Student: The target is a C-type lysozyme inhibitor domain-containing protein from Microvirgula, possibly just one domain of it, and the design is a 71-residue minibinder.

Target: MTLRPGLLYPALLAALLAAPAAKAAGVDRYRCDNGVRFTVRDMPLDLSGLTRVDLRYRDRHYLLTPVASEQGNRFENAQLVWQWQTDPPGSALFWRGADGEHRFAENCRQIG

Starting binder: MEKVDALIAEAERYARETGAPGRAAPLIEELRAIRDSDERTDEEKLSRIAFKSFMFFFSKEFFERVLAILR

Structure prediction before any mutation:
Amino acid sequence: MTLRPGLLYPALLAALLAAPAAKAAGVDRYRCDNGVRFTVRDMPLDLSGLTRVDLRYRDRHYLLTPVASEQGNRFENAQLVWQWQTDPPGSALFWRGADGEHRFAENCRQIG
Amino acid sequence: MEKVDALIAEAERYARETGAPGRAAPLIEELRAIRDSDERTDEEKLSRIAFKSFMFFFSKEFFERVLAILR
Repeated sequence: MTLRPGLLYPALLAALLAAPAAKAAGVDRYRCDNGVRFTVRDMPLDLSGLTRVDLRYRDRHYLLTPVASEQGNRFENAQLVWQWQTDPPGSALFWRGADGEHRFAENCRQIG
Repeated sequence: MEKVDALIAEAERYARETGAPGRAAPLIEELRAIRDSDERTDEEKLSRIAFKSFMFFFSKEFFERVLAILR
């Protein structure tokens, strides 16, 4: 069953209609509990084969590098962290500053 | 393309060896859908498949195998 919260994305209506807007150029759209929205695009592989992502939030682009963590997969740069976990599935966004990381969005899930 | 097939096969192998074939089944279905898409170049397929697989597995070993396949 397709449900907006939990297991399934709102885009299940578009399973047959995997709309170009939802999958345009490999761009994944995300929505968080507090209404924050962002997109993620996987970048061409670099010379070492590493997959980076271009995260777009409020018309700014953040190029993030994957790093392993004990809590789950994480993509980061000097300004922004996108932290994933697989159980329960979901992600969060943090700003990075001199005084550490500060979460500003949580329970971020792909909607398209 | 041979690298796309090899990467998907590696994801399947790793899921079986780590005891998670049922948990990984939705991932494998998504990877096959990417492979079979007419909308992407082979390079875009490789990048997307590698990204989705990395998001699923927390394994330095798997990551290194992916790099070996891509080179």

What is the site like?

Tutor: The target's strands carry Val40, Val53, Phe75, Trp82 and Trp84, along with acidic Asp28 and Asp42. Its loops include the stretches around Leu45, Leu50, Ala68 and Asn73. Every structure and outcome we discuss is a model's prediction, plausible but unverified by experiment.

Student: The first step puts asparagine in place of Leu70, in the binder's fourth helix. What happens?

Tutor: It outperforms the start by far in silico and becomes the current lead. The start has no dependable placement on the target, whereas Asn70 rests against the target's Leu45 and Gly49 and hydrogen-bonds to the Gly49 backbone. That bond, impossible for a leucine side chain, may help locate the helix.

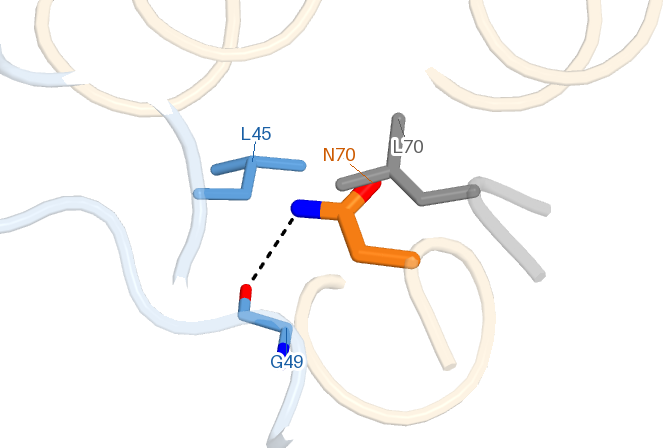
Asparagine in place of Leu70 near the target's Leu45 and Gly49, with the old side chain gray, the new one orange and target residues blue. Throughout, dashed lines are the polar contacts of just the one model drawn; a bond that most other predictions lack is treated as absent in the text.

Student: What about serine in place of loop residue Arg40, with methionine in place of Leu67 in helix four?

Tutor: The pair is predicted to be severely damaging, and the binder no longer docks convincingly. Arg40 only grazes the target's Gly26, while Leu67 packs on its Leu50, but either swap could be responsible.

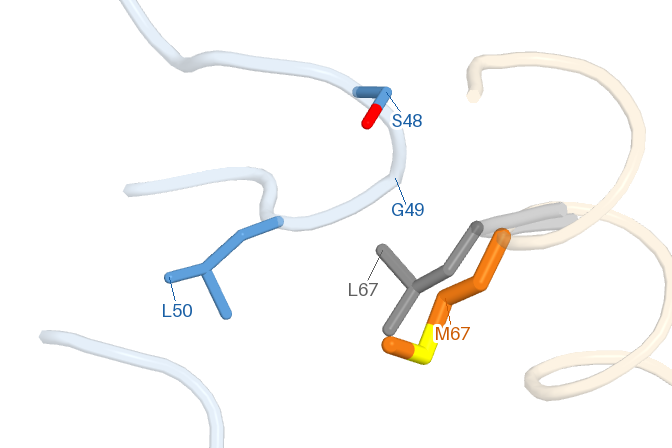
Methionine in place of Leu67, beside the target's Ser48, Gly49 and Leu50.

Student: And aspartate in place of Glu43, in helix three?

Tutor: That is predicted to be tolerated, with little change, so the lead stays. Glu43 brushes the target's Pro44 and Leu45, and the shorter aspartate makes no lasting contact. The binder's Lys60 also leaves the target's Ala68, at no evident cost.

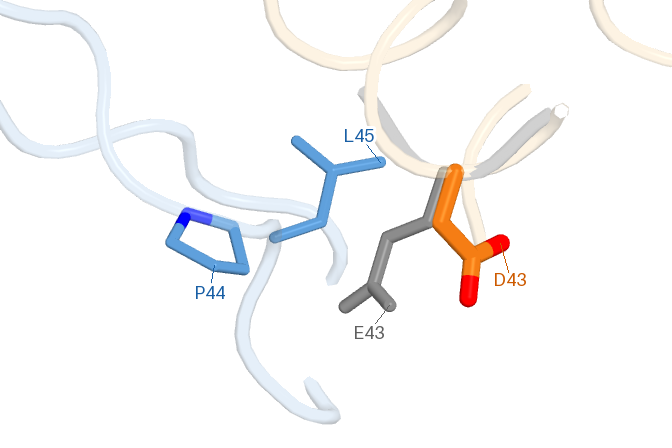
Aspartate in place of Glu43, near the target's Pro44 and Leu45.

Student: Suppose helix three takes asparagine in place of Glu43 and glutamate in place of Lys52?

Tutor: This underperforms the lead in silico. Asn43 has no stable contact. Lys52 forms a salt bridge with the target's Asp28, but Glu52, in a different pose, engages its Tyr57 and Arg58. Reversing the charge may disfavor the original placement, though the swaps aren't separated.

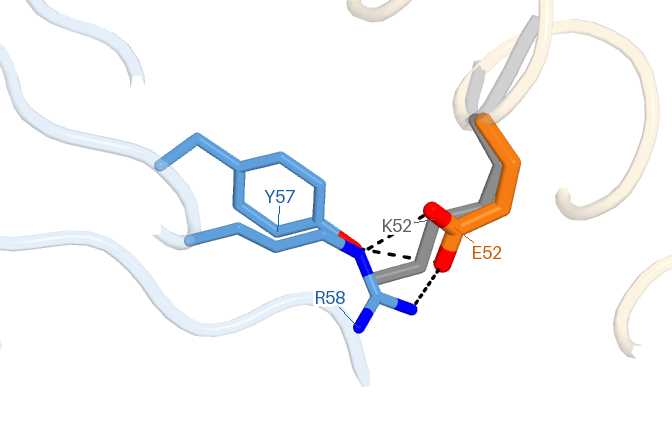
Glutamate in place of Lys52 by the target's Tyr57 and Arg58, with the old binder overlaid on the new pose.

Student: How about lysine in place of Arg48, on the same helix?

Tutor: It underperforms drastically in silico, leaving no reliable pose. Arg48 forms salt bridges with the target's Asp28 and Asp42 and hydrogen-bonds to its Gly26 backbone. Lysine keeps the charge, but probably can't serve several partners as arginine's broad guanidinium group does.

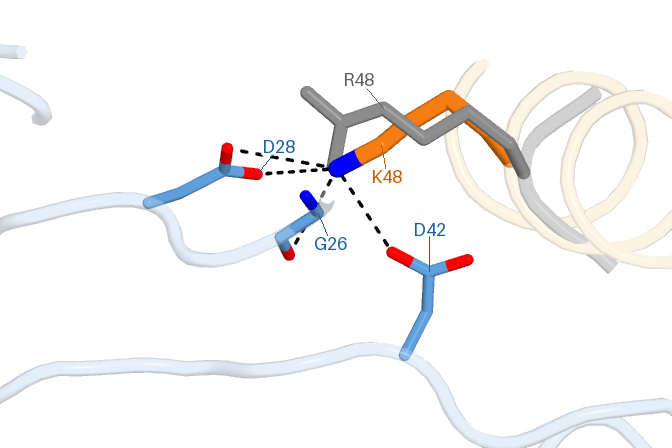
Lysine in place of Arg48, with the target's Gly26, Asp28 and Asp42.

Student: Next come serine in place of Ala50, in helix three, and asparagine in place of Phe58, in the following loop.

Tutor: Together they are predicted to be advantageous, and both enter the lead. Position 50 only skims the target's Thr51 either way. Phe58 lies on the target's Trp84 and Thr86, whereas Asn58 moves to Gly72 and Asn73, hydrogen-bonding to the latter's backbone. That exposed backbone plausibly suits a polar partner, though serine may contribute too.

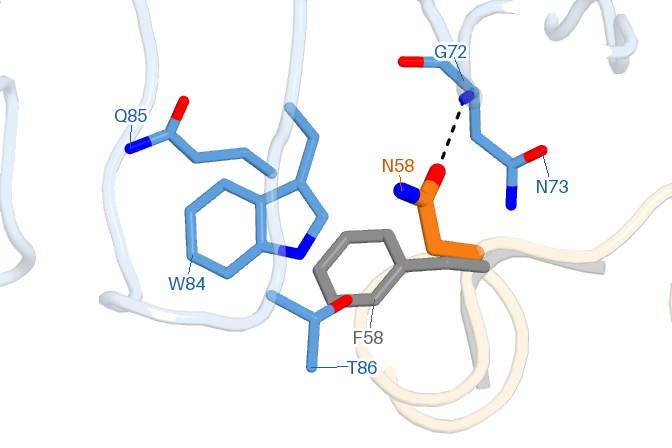
Asparagine in place of Phe58, among the target's Gly72, Asn73, Trp84, Gln85 and Thr86.

Student: What of tyrosine in place of Phe51 in helix three, glutamine in place of Asn58, and aspartate in place of Phe63 in helix four?

Tutor: The prediction is heavy damage, with no credible docking. In the lead, Phe51 nestles among the target's Val40, Asp42, Val53, Phe75 and Trp82, and Phe63 covers its Leu50, Pro66 and Ala68. A charge on that nonpolar patch could be costly, as could disturbing Asn58's bond, but blame can't be assigned.

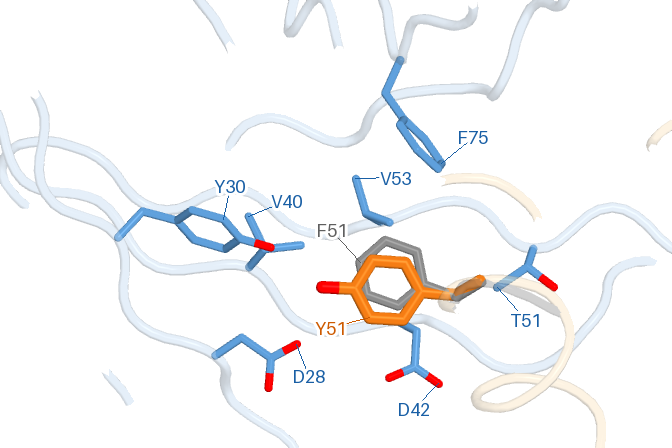
Tyrosine in place of Phe51, overlaid on the earlier pose near the target's Val40, Asp42, Val53 and Phe75.

Student: And tyrosine in place of Phe51 again, now with aspartate in place of Asn70?

Tutor: That underperforms the lead in silico. Tyr51 keeps the pocket contacts and adds hydrogen bonds to the target's Asp28 and Tyr30. Asp70 loses the Gly49 bond and most of its packing, perhaps because a carboxylate cannot donate a hydrogen bond. Tyrosine's own effect remains unknown.

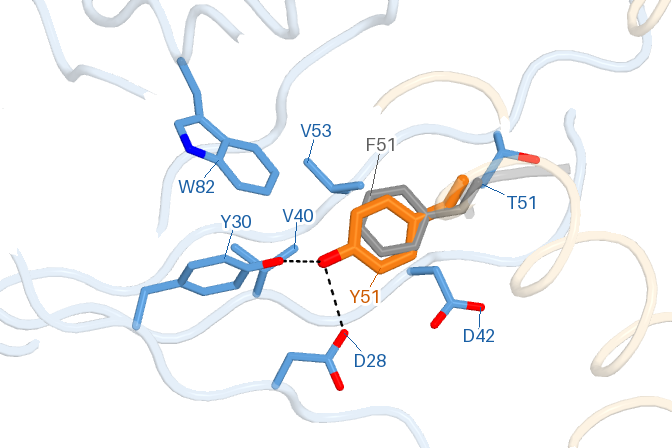
Tyrosine in place of Phe51, with target residues including Asp28, Tyr30, Val40 and Trp82.

Student: What about proline in place of Phe51, with glutamate in place of Arg71 at the binder's tail?

Tutor: This is predicted to be highly damaging. Pro51 touches only the target's Thr51, the pose shifts, and the binder's Leu46 and Ser47 leave the target's Leu45. Position 71 makes just glancing contact either way. Proline is the likelier culprit, since it vacates the pocket and tends to disrupt helices.

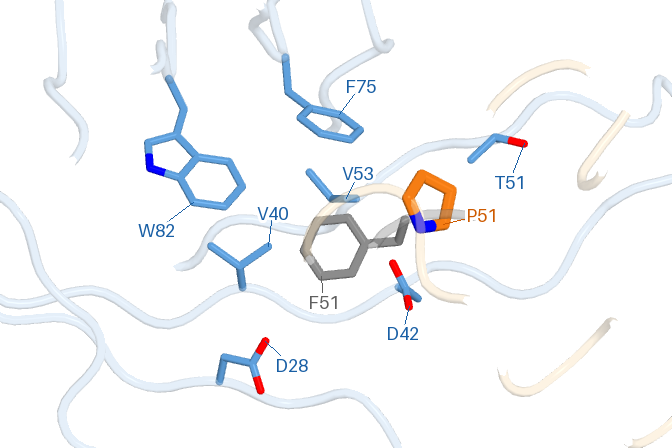
Proline in place of Phe51, near the target's Val40, Thr51, Val53, Phe75 and Trp82.

Student: Now threonine in place of Asn58 and tyrosine in place of Asn70?

Tutor: The variant underperforms by a wide margin in silico. Both new residues pack where the asparagines do, but the hydrogen bonds to the target's Asn73 and Gly49 backbones disappear. Packing alone seems a poor substitute, even with a new bond from the binder's Ser50 to the target's Thr51.

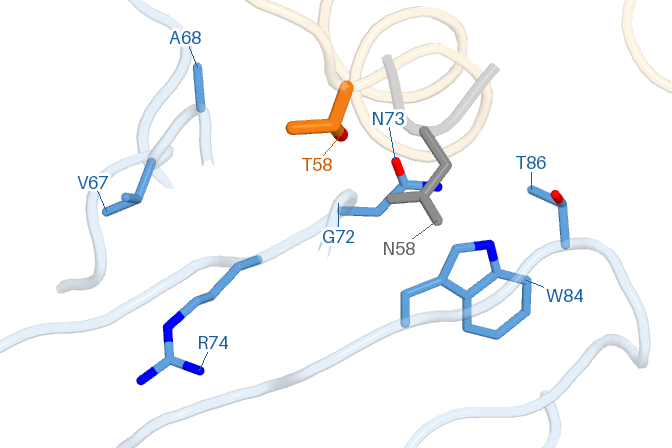
Threonine in place of Asn58, near the target's Gly72, Asn73, Trp84 and Thr86.

Student: Take threonine in place of Asn58 again, plus valine in place of Glu44 and tyrosine in place of Phe56, both in helix three.

Tutor: That combination is predicted to be damaging. Positions 44 and 56 hardly reach the target before or after. Thr58 sits against the target's Gly72 and Trp84 without bonding to Asn73. The binder's Phe57 gains a backbone bond to Asn73, which apparently doesn't compensate.

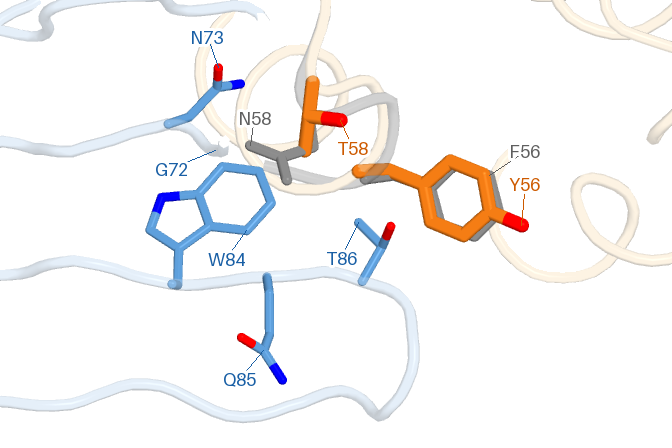
Threonine in place of Asn58 and tyrosine in place of Phe56, by the target's Gly72, Asn73, Trp84 and Thr86.

Student: And isoleucine in place of Phe51, alone?

Tutor: It underperforms in silico. Ile51 still reaches the target's Val53 and Phe75 but misses Val40 and Trp82, while the binder's Ser47 and Arg48 each lose a hydrogen bond to the target's Asp42. The pocket seems to need an aromatic ring's size and shape as well as hydrophobicity.

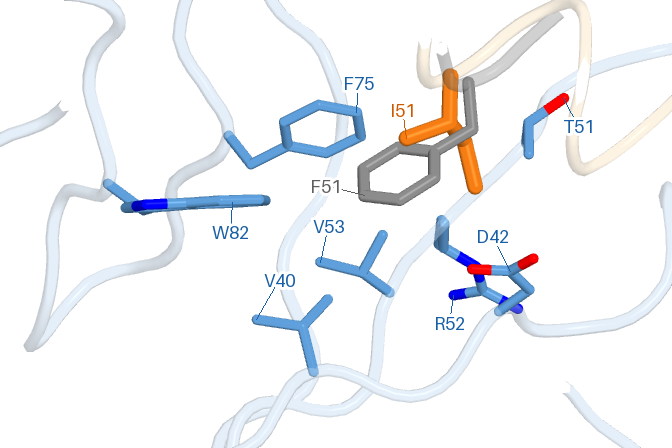
Isoleucine in place of Phe51, with target residues including Val40, Val53, Phe75 and Trp82.

Student: What does histidine in place of Leu67 do?

Tutor: It outperforms the lead in silico and is carried forward. Histidine packs on the target's Leu50 just as leucine does, so the local contact doesn't explain the gain. Elsewhere, the binder's Met55, Asn58 and Lys60 gain contacts with the target's Phe75, Gln85 and Ser69 respectively, although Lys52 loses its salt bridge. The binder may settle better overall.

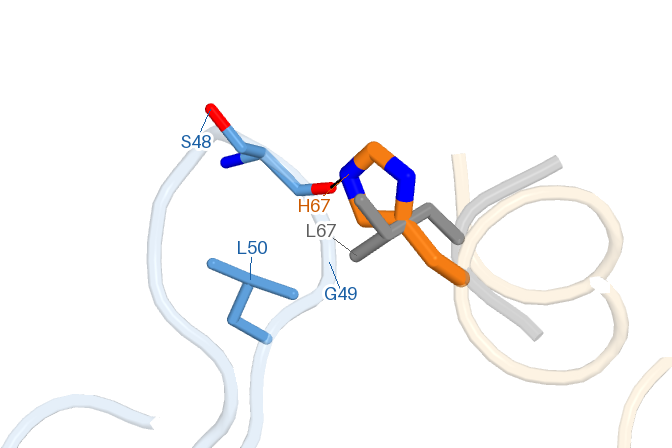
Histidine in place of Leu67, beside the target's Ser48, Gly49 and Leu50.

Student: Helix three then takes glutamine in place of Glu43, glycine in place of Ser47 and isoleucine in place of Phe54.

Tutor: The trio is predicted to be advantageous and joins the lead. Gln43 makes a backbone-to-backbone hydrogen bond with the target's Leu45. Gly47 gives up serine's bond to Asp42, and Ile54 keeps the target's Thr51 and the Asn73 backbone bond but leaves Phe75. The binder's Glu44 and Ser50 gain packing, so smaller side chains may let the helix sit closer. No single swap can be credited.

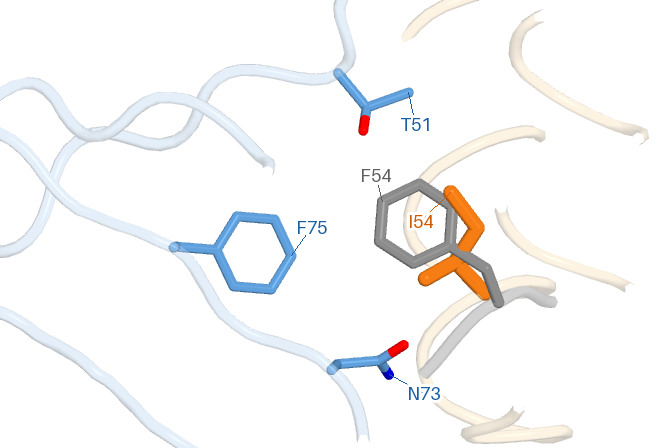
Isoleucine in place of Phe54, near the target's Thr51, Asn73 and Phe75.

Student: How about alanine in place of Leu46, in helix three, and glycine in place of Asn58?

Tutor: Those swaps underperform in silico. Ala46 still packs on the target's Leu45, but Gly58 has no side chain to maintain the hydrogen bonds to Asn73 and Gln85, a likely cost. The binder's His67 also loses contacts it has in the lead with the target's Thr51 and Pro66.

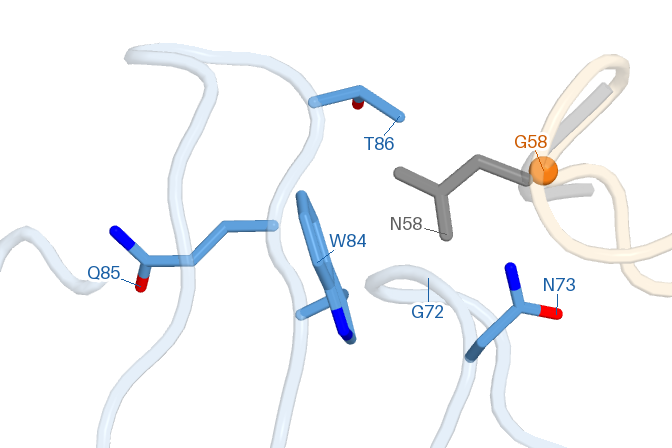
Glycine in place of Asn58, among the target's Gly72, Asn73, Trp84, Gln85 and Thr86.

Student: And glutamate in place of Ala33, in helix two?

Tutor: It is predicted to be neutral, and the lead is unchanged. Neither residue has a persistent contact with the target, which probably explains it.

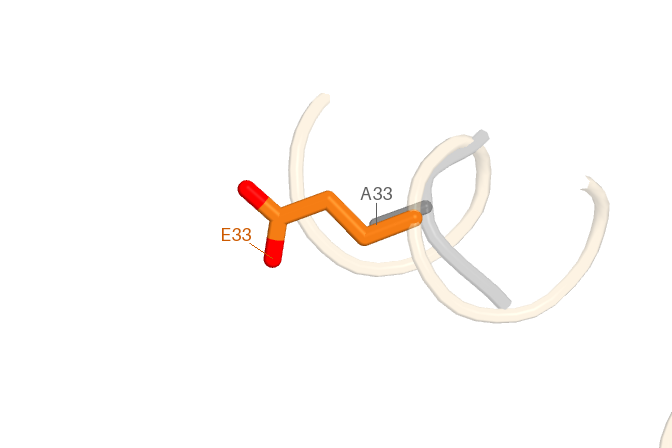
Glutamate in place of Ala33, with no target residue close enough to draw.

Student: What about alanine in place of loop residue Glu39, valine in place of Leu46, and lysine in place of Asn58?

Tutor: These are predicted to be very damaging. Position 39 stays clear of the interface, and Val46 retains the target's Leu45. Lys58 turns to the target's Trp84 and Thr86, as Phe58 did, forfeiting asparagine's hydrogen bonds. The binder's Gln43, Glu44 and Lys60 also lose contacts, so the cause may be shared.

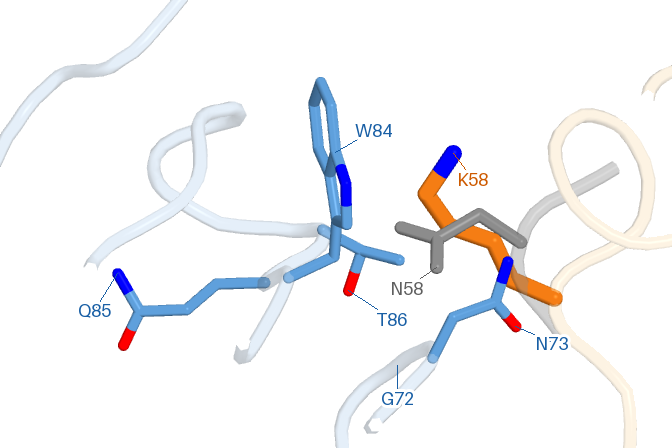
Lysine in place of Asn58, near the target's Gly72, Asn73, Trp84, Gln85 and Thr86.

Student: Which design is best overall?

Tutor: The current lead, carrying Gln43, Gly47, Ser50, Ile54, Asn58, His67 and Asn70. It far outperforms the start in silico, with a confidently predicted interface.

Final binder: MEKVDALIAEAERYARETGAPGRAAPLIEELRAIRDSDERTDQEKLGRISFKSIMFFNSKEFFERVHAINR

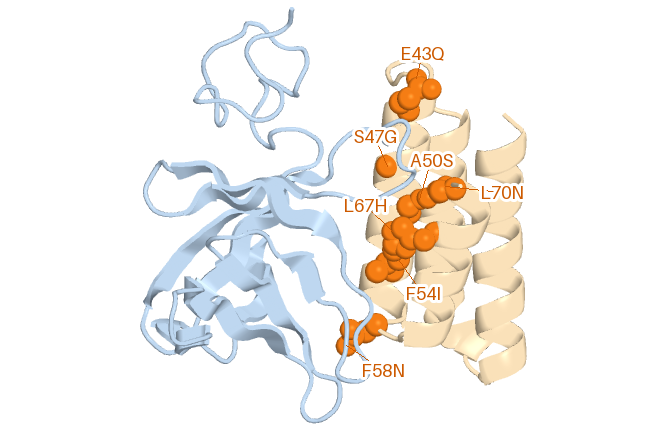
The final complex, with the target pale blue, the binder pale orange and side chains that differ from the start as orange spheres.

Student: So what does this target want from a binder?

Tutor: The predictions favor phenylalanine at binder position 51, filling the pocket of Val40, Val53, Phe75 and Trp82, with Met55 alongside and arginine at 48 paired with the target's Asp42. They favor asparagine at 58, bonding to the target's Asn73 and Gln85, and at 70, against its Leu45 and Gly49. In helix four, Phe63 covers the target's Pro66 to Ala68, and His67 packs on its Leu50 and bonds to its Thr51.

They disfavor lysine at 48 and isoleucine at 51. Proline at 51, acids at 52 or 63, and replacements for either asparagine also look best avoided, though those appear only alongside other swaps.